The target was a DUF3768 domain-containing protein from an uncultured Tateyamaria sp.

Target sequence: MPDKATQIIQDANDRFRRGEPGILGQIVLTLGIAGTLEETGGAPLDVIAIVQAFDTFTEDDGPYGTHEFGSFQFAGEACFWKIDLYDNRLECGSPEATDLSKTTRVLTIMLASEY

Starting nanobody, numbered sequentially along the chain: QVQLQESGGGLVQAGGSLRLSCAASGGTSSILSMAWFRQAPGKAREFAAGINLLYGTTDYEDSVKGRFTISRDNAKNTMYLQMNSLKPEDTAVYYCAASRAYPINNFGNENAYDYWGKGTQVTVSS

The predicted pose of the binder on its target:
């Protein structure tokens, strides 16, 4: 059973990834993802929707059980997503990862080749 | 490289209206949000309005709510700020900003914006 801090962070990461309101953060697409969308005529929502629906976590996807990383396929490309937890100025890591009021999440979606 | 160009600024009497435009060019397919910031003389730059380009949601600074409306024409890669009931306190340089980020509760964080225009002057006289 993961400890309470891990469960708090995991719940917040899952809710944020799913697009639930009330959790500070942003989603970022890398240049590789933007290029793939341009070449295939896709839209950002096409790739974001896949990440929102992600539910196949394994130990290979993250060492701490916080649901902060995952791998998936998009447009024939191997891709990753990850969540990083920052302070609210997006300058440093969060001063307290379990405190939503002090934490801004950045979900990055990228090609595996960009990792 | 994304480039942003503001237009539509000028001199207007209090109570009047202006519409600002921000034309985006370059690799714009990766832009997920856009915003207007403004800077009055001697003051810090502050958020005015923002739009999420994925879902169409908007947010406004309290002092402009009900008077300003942000919108986008996706066919022309242009964002607009309709400014009504203008007050002398709205006098500022208005900057267009764009981000590859989709902010959820963080439209006013300048560090979230990757691209900035050079600004357009709005002057409201009494």

All structures and binding outcomes here were predicted by computer, and none was measured.

For the N109D mutant, the predicted strength of binding shrank. In the starting design, Asn109 in the binder's CDR3 hydrogen-bonded to the backbone of target Asn88 and rested against Leu90. With aspartate there, the model could not place the binder reliably. Aspartate is about the size of asparagine but is charged and cannot donate a hydrogen bond, so the loss of the amide donor was a plausible cause.

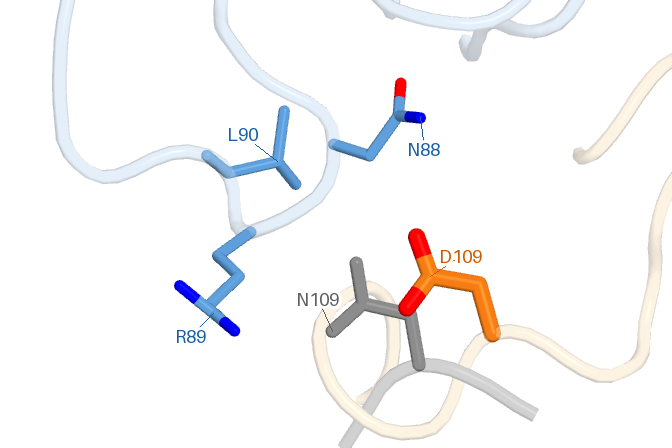
N109D beside target Asn88, Arg89 and Leu90, with the old side chain in gray, the new one in orange and the target's residues in blue. Only one of the repeated predictions is pictured each time, with dashes for its possible hydrogen bonds; the text goes by what most predictions agree on, which may be fewer bonds.

Introduced into the binder, N106I gave an improved predicted affinity. Asn106, also in CDR3, had only grazed target Leu90 and Thr104. Isoleucine settled against Leu24, Gly25, Gln26 and Thr104, where a loop of the target runs into a strand. A branched hydrocarbon side chain apparently filled space that the polar amide had left poorly used. This mutant became the working design.

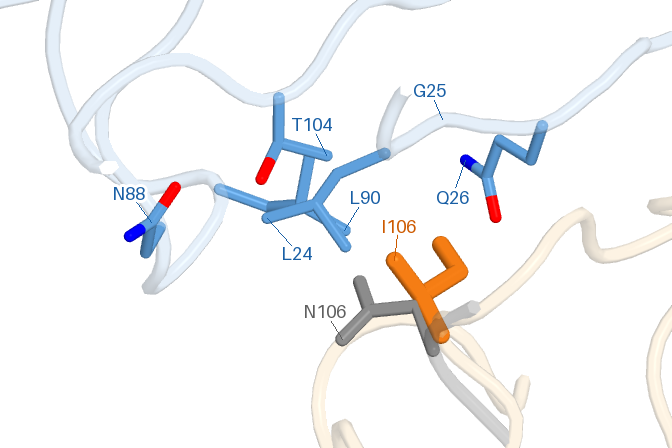
N106I with target Leu24, Gly25, Gln26, Asn88, Leu90 and Thr104.

N111W likely made the nanobody a looser binder than the working design. Asn111 in CDR3 had hydrogen-bonded to the backbone of target Arg89 and to Glu91, while lying against Leu90. The tryptophan mutant yielded no dependable model of the complex. A large, rigid indole probably could not reproduce the bonds that a compact amide made with this target loop, and Asn111 was kept.

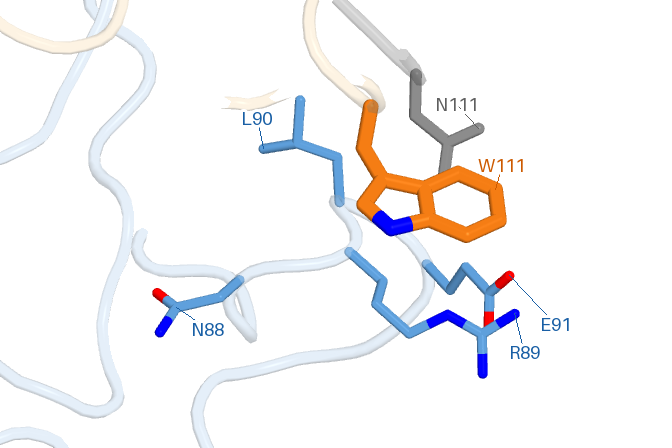
N111W with target Asn88, Arg89, Leu90 and Glu91.

According to the structural model, N109S decreased binding to the target. Binder Asn109 still had its hydrogen bond to the backbone of target Asn88, whereas the serine mutant's binding mode was uncertain. Serine can donate a hydrogen bond but is shorter. Taken with the aspartate result, this suggested that the position needed both the reach and the donor group of asparagine, which stayed.

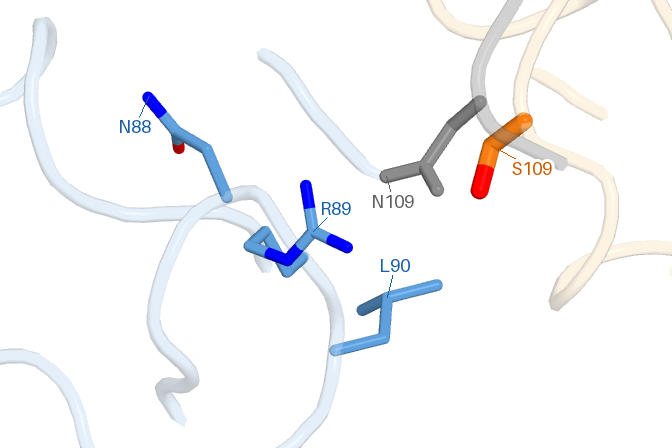
N109S with target Asn88, Arg89 and Leu90.

Against the target, the L54V form was predicted to perform better than the working design. Leu54 in CDR2 had leaned on Pro44 in a target helix, and valine met the adjacent Leu45 instead. In CDR3, Ala101 gained contact with target Val28, and Tyr102 with target Ile48. The shorter side chain remained hydrophobic and may have let the binder seat itself more closely. L54V joined N106I in the working design.

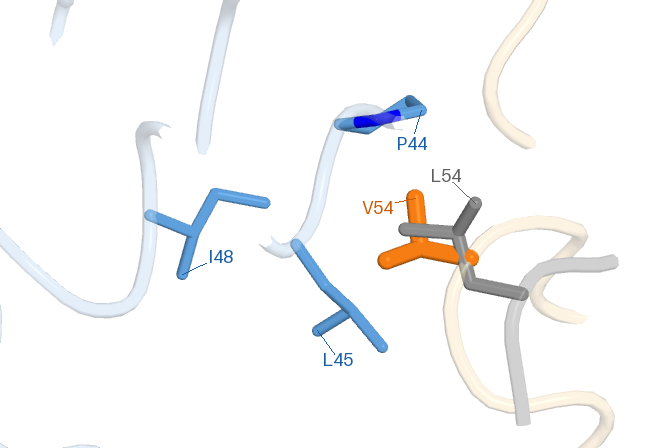
L54V with target Pro44, Leu45 and Ile48.

For the Y102N mutant, the computed strength of binding fell sharply. Tyr102 in CDR3 had paired its backbone with that of Ile27 in a target strand, and it lay against both Ile27 and Ile48. No trustworthy arrangement emerged with asparagine. A small polar side chain is a poor partner for isoleucines, and asparagine's low preference for strand conformations may also have unsettled the backbone pairing. The mutation was dropped.

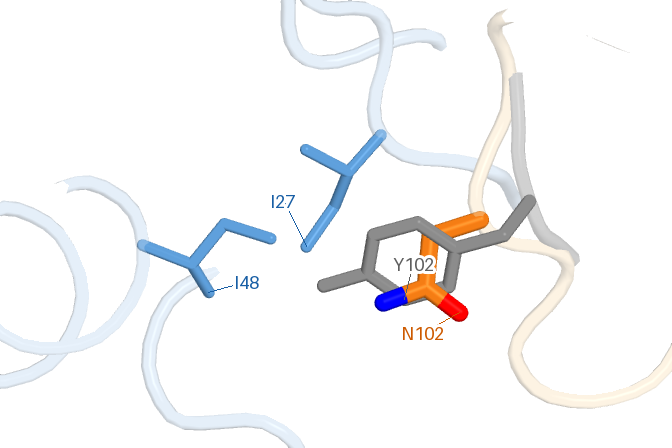
Y102N with target Ile27 and Ile48.

Once in the binder, L32E left the predicted affinity severely compromised. Leu32 in CDR1 had been tucked against target Leu29 and Pro44, and the model could not settle on a complex for the glutamate mutant. Burying a carboxylate against these nonpolar residues would strip it of water without offering a partner in return, which probably explained the loss. Leucine was retained.

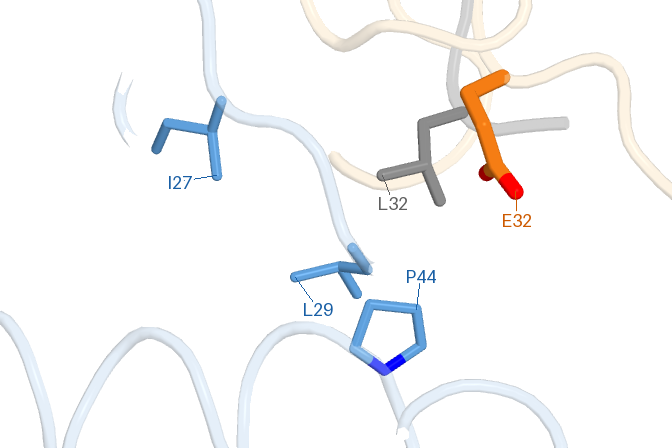
L32E with target Ile27, Leu29 and Pro44.

A101L likely made the nanobody a much looser binder than the working design. Ala101 in CDR3 had fitted against Gln26 and Val28 on the target strand, right beside the backbone pairing at binder position 102. The leucine mutant could not be positioned with any certainty. Both side chains are nonpolar, so size was the likelier problem: there seemed to be room for a methyl group but not for leucine. Alanine stayed.

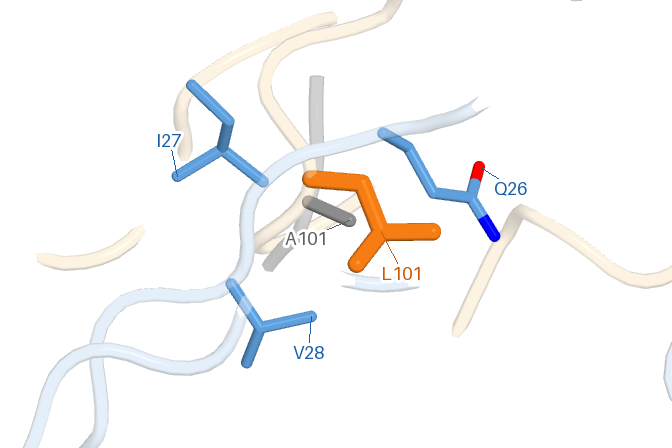
A101L with target Gln26, Ile27 and Val28.

In the structural model, N105F greatly decreased binding to the target. In the working design, Asn105 of CDR3 hydrogen-bonded to the backbone of target Pro21 and Ile23, both in a loop. Phenylalanine gave no reliable bound structure. Its ring has no polar group to offer an exposed backbone, and its bulk may have crowded the loop as well. The mutation was not carried forward.

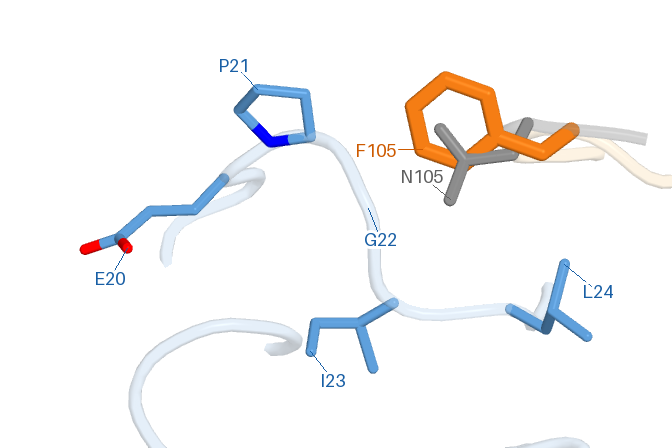
N105F with target Glu20, Pro21, Gly22, Ile23 and Leu24.

Against the target, the N105Y form was predicted to perform far worse than the working design. It removed the same amide that bonded to the backbone of target Pro21 and Ile23, and the resulting complex was too uncertain to interpret. Tyrosine does carry a hydroxyl, but at the far end of a ring. The two aromatic mutants together suggested that this site preferred a compact polar group, and Asn105 remained.

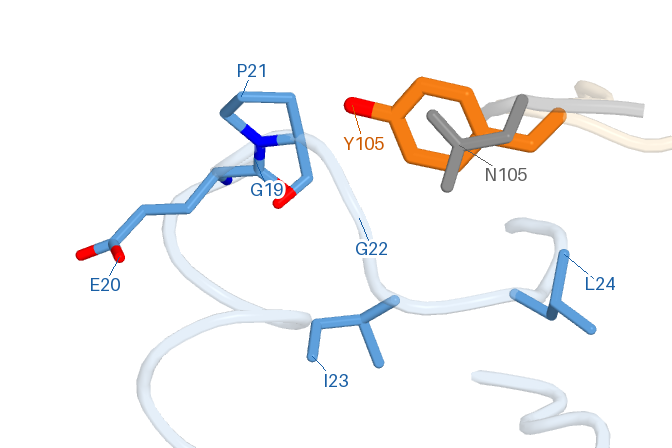
N105Y with the target loop from Gly19 to Leu24.

For the Y55V mutant, the predicted strength of binding persisted at about the same level. Tyr55 in CDR2 had rested on target Leu45 and hydrogen-bonded to Gln52 along the same helix. Valine only brushed Leu45 and made no bond to Gln52, and binder Ala101 lost its contact with target Val28. The contacts did not explain why these losses cost so little. With no clear gain, the working design kept tyrosine.

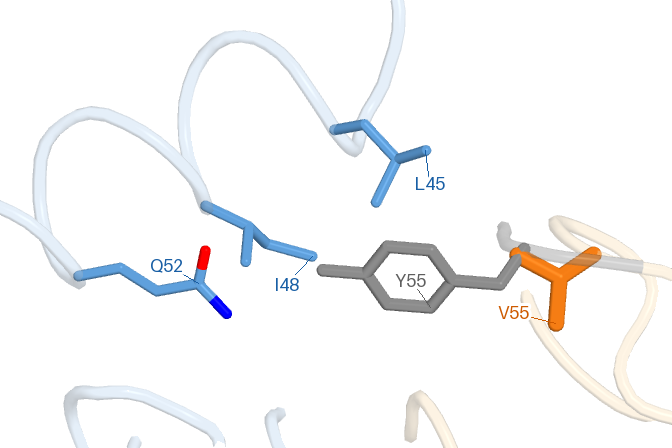
Y55V with target Leu45, Ile48 and Gln52.

Introduced into the binder, Y102H gave a computed affinity that was badly compromised. Histidine replaced the tyrosine that paired with the backbone of target Ile27 and lay against Ile27 and Ile48, and the model found no convincing way to dock the mutant. An aromatic ring alone was evidently not enough. As with asparagine, polar atoms close to the backbone may have suited this hydrophobic site poorly. The working design was unchanged.

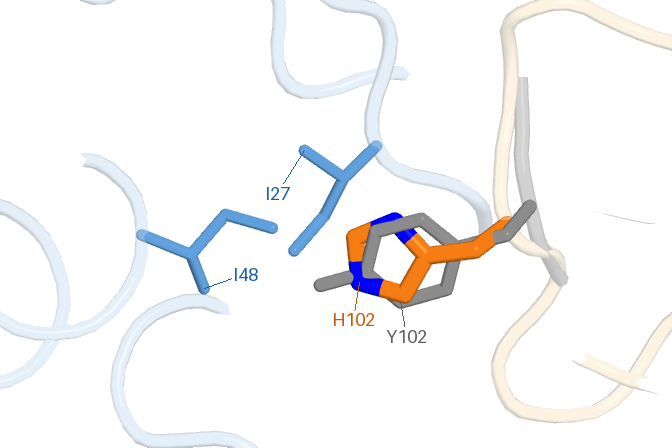
Y102H with target Ile27 and Ile48.

Y102V likely made the nanobody a tighter binder than the working design. Valine preserved the backbone hydrogen bonding to target Ile27 but gave up tyrosine's packing against Ile27 and Ile48, and binder Ala101 lost touch with target Val28. The contacts alone therefore did not account for the gain. One reading of all the variants here was that the backbone pairing mattered most: valine and tyrosine both favor strands more than asparagine or histidine do, and valine does so with little bulk. Y102V was carried forward.

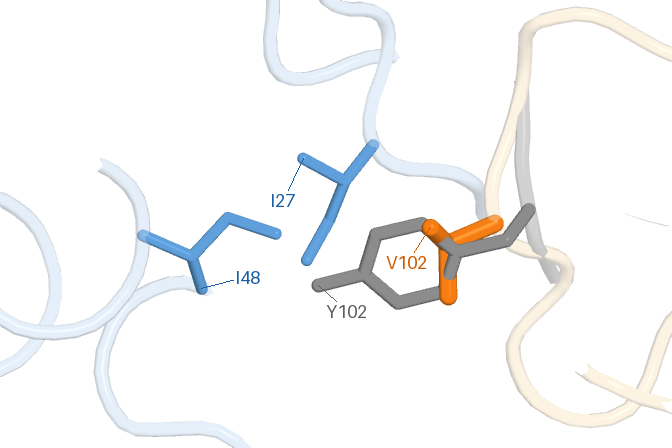
Y102V with target Ile27 and Ile48.

According to the structural model, I106F decreased binding to the target. Binder Ile106 had nestled against target Leu24, Gly25, Gln26 and Thr104. Phenylalanine kept Thr104 and reached Leu90, but no longer lay along the stretch from Leu24 to Gln26. The original asparagine had missed that stretch too, so fitting against it seemed to matter more than hydrophobicity alone. Isoleucine was kept.

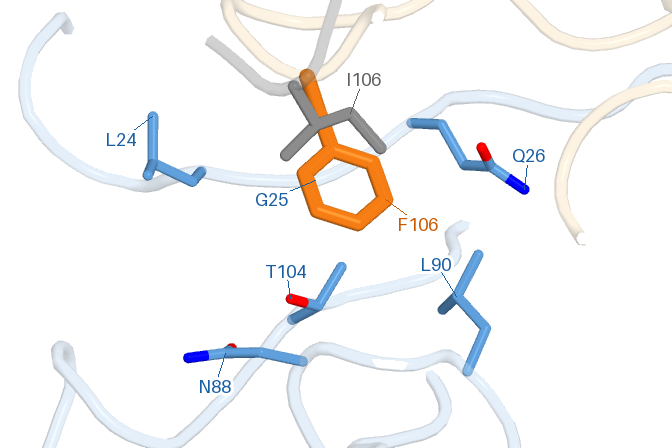
I106F with target Leu24, Gly25, Gln26, Asn88, Leu90 and Thr104.

Against the target, the P103L form was predicted to perform far better than the working design. Pro103 in CDR3 had made only glancing contact with target Gly25 and Gln26, whereas leucine packed against Gln26. Nearby, binder Val102 gained packing against target Ile27, and binder Asn105 gained a hydrogen bond to the backbone of Ile23 and contact with Leu24. Binder Leu32 lost its contact with target Pro44. Removing proline's ring may have freed CDR3 to follow the target strand more closely, while leucine added surface of its own. P103L entered the working design.

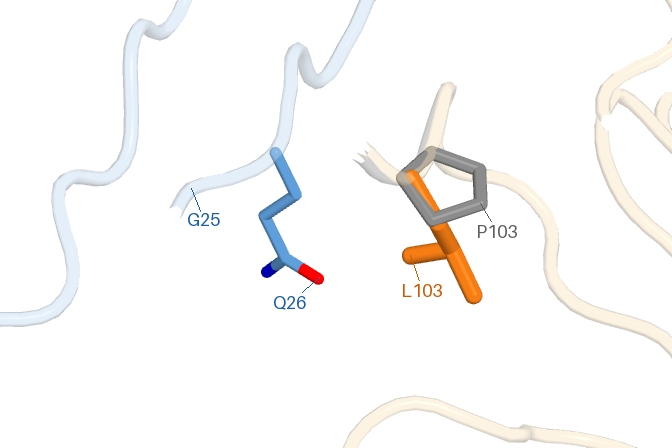
P103L with target Gly25 and Gln26.

For the L103M mutant, the predicted strength of binding shrank. Binder Leu103 had sat snugly against target Gln26, which methionine scarcely reached. Binder Asn105 gained a hydrogen bond to the backbone of target Gly25, but Ile104 lost its backbone pairing with that glycine, and Tyr55 lost its bond to target Gln52. Methionine also lacks proline's constraint, so backbone freedom was probably only part of leucine's advantage, with its branched shape contributing too. Leucine stayed.

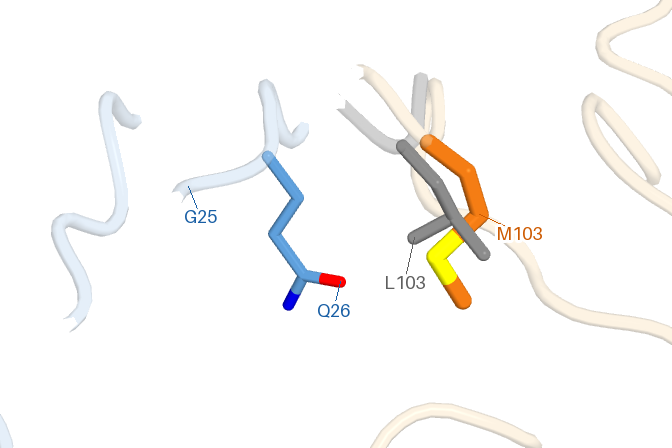
L103M with target Gly25 and Gln26.

The best design overall carried L54V, Y102V, P103L and N106I. It was predicted to bind far better than the starting nanobody, and its interface was modelled with confidence.

Final sequence: QVQLQESGGGLVQAGGSLRLSCAASGGTSSILSMAWFRQAPGKAREFAAGINLVYGTTDYEDSVKGRFTISRDNAKNTMYLQMNSLKPEDTAVYYCAASRAVLINIFGNENAYDYWGKGTQVTVSS

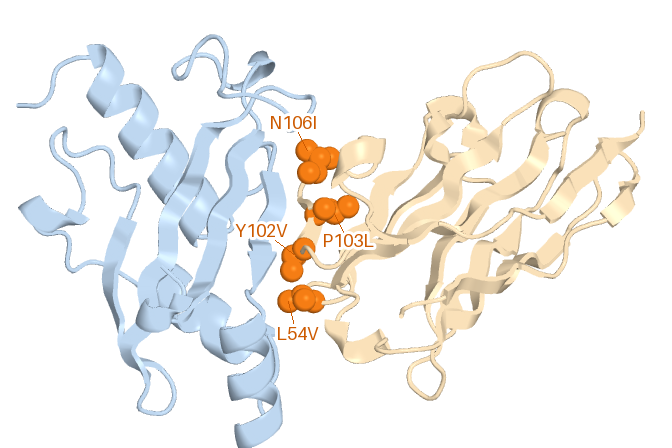
The whole final complex, with the target in pale blue, the binder in pale orange and the side chains that differ from the start as orange spheres.

For this target, the predictions favored a CDR3 that ran closely along the strand from Gly25 to Val28, with binder positions 102 and 104 pairing backbone to backbone with target Ile27 and Gly25. The preferred side chains there were aliphatic and suited in size and shape: a small alanine at 101, valine at 102, leucine at 103 against target Gln26, and isoleucine at 106 against target Leu24 to Gln26 and Thr104. Binder Ile104 also lay against target Phe16, though it was never varied.

At the target's loops, the predictions favored asparagines at binder positions 105, 109 and 111, which in the final design hydrogen-bonded to the backbone of target Ile23, Asn88 and Arg89, respectively. The other CDRs supplied hydrophobic contacts, with Leu32 against target Leu29 and Val54 against target Leu45. Position 55 was more tolerant, accepting tyrosine or valine about equally.

The predictions argued against a negative charge at binder position 32 or 109, a shorter side chain at 109, extra bulk at 101, asparagine or histidine at 102, proline or methionine at 103, and large aromatic rings at 105, 106 or 111.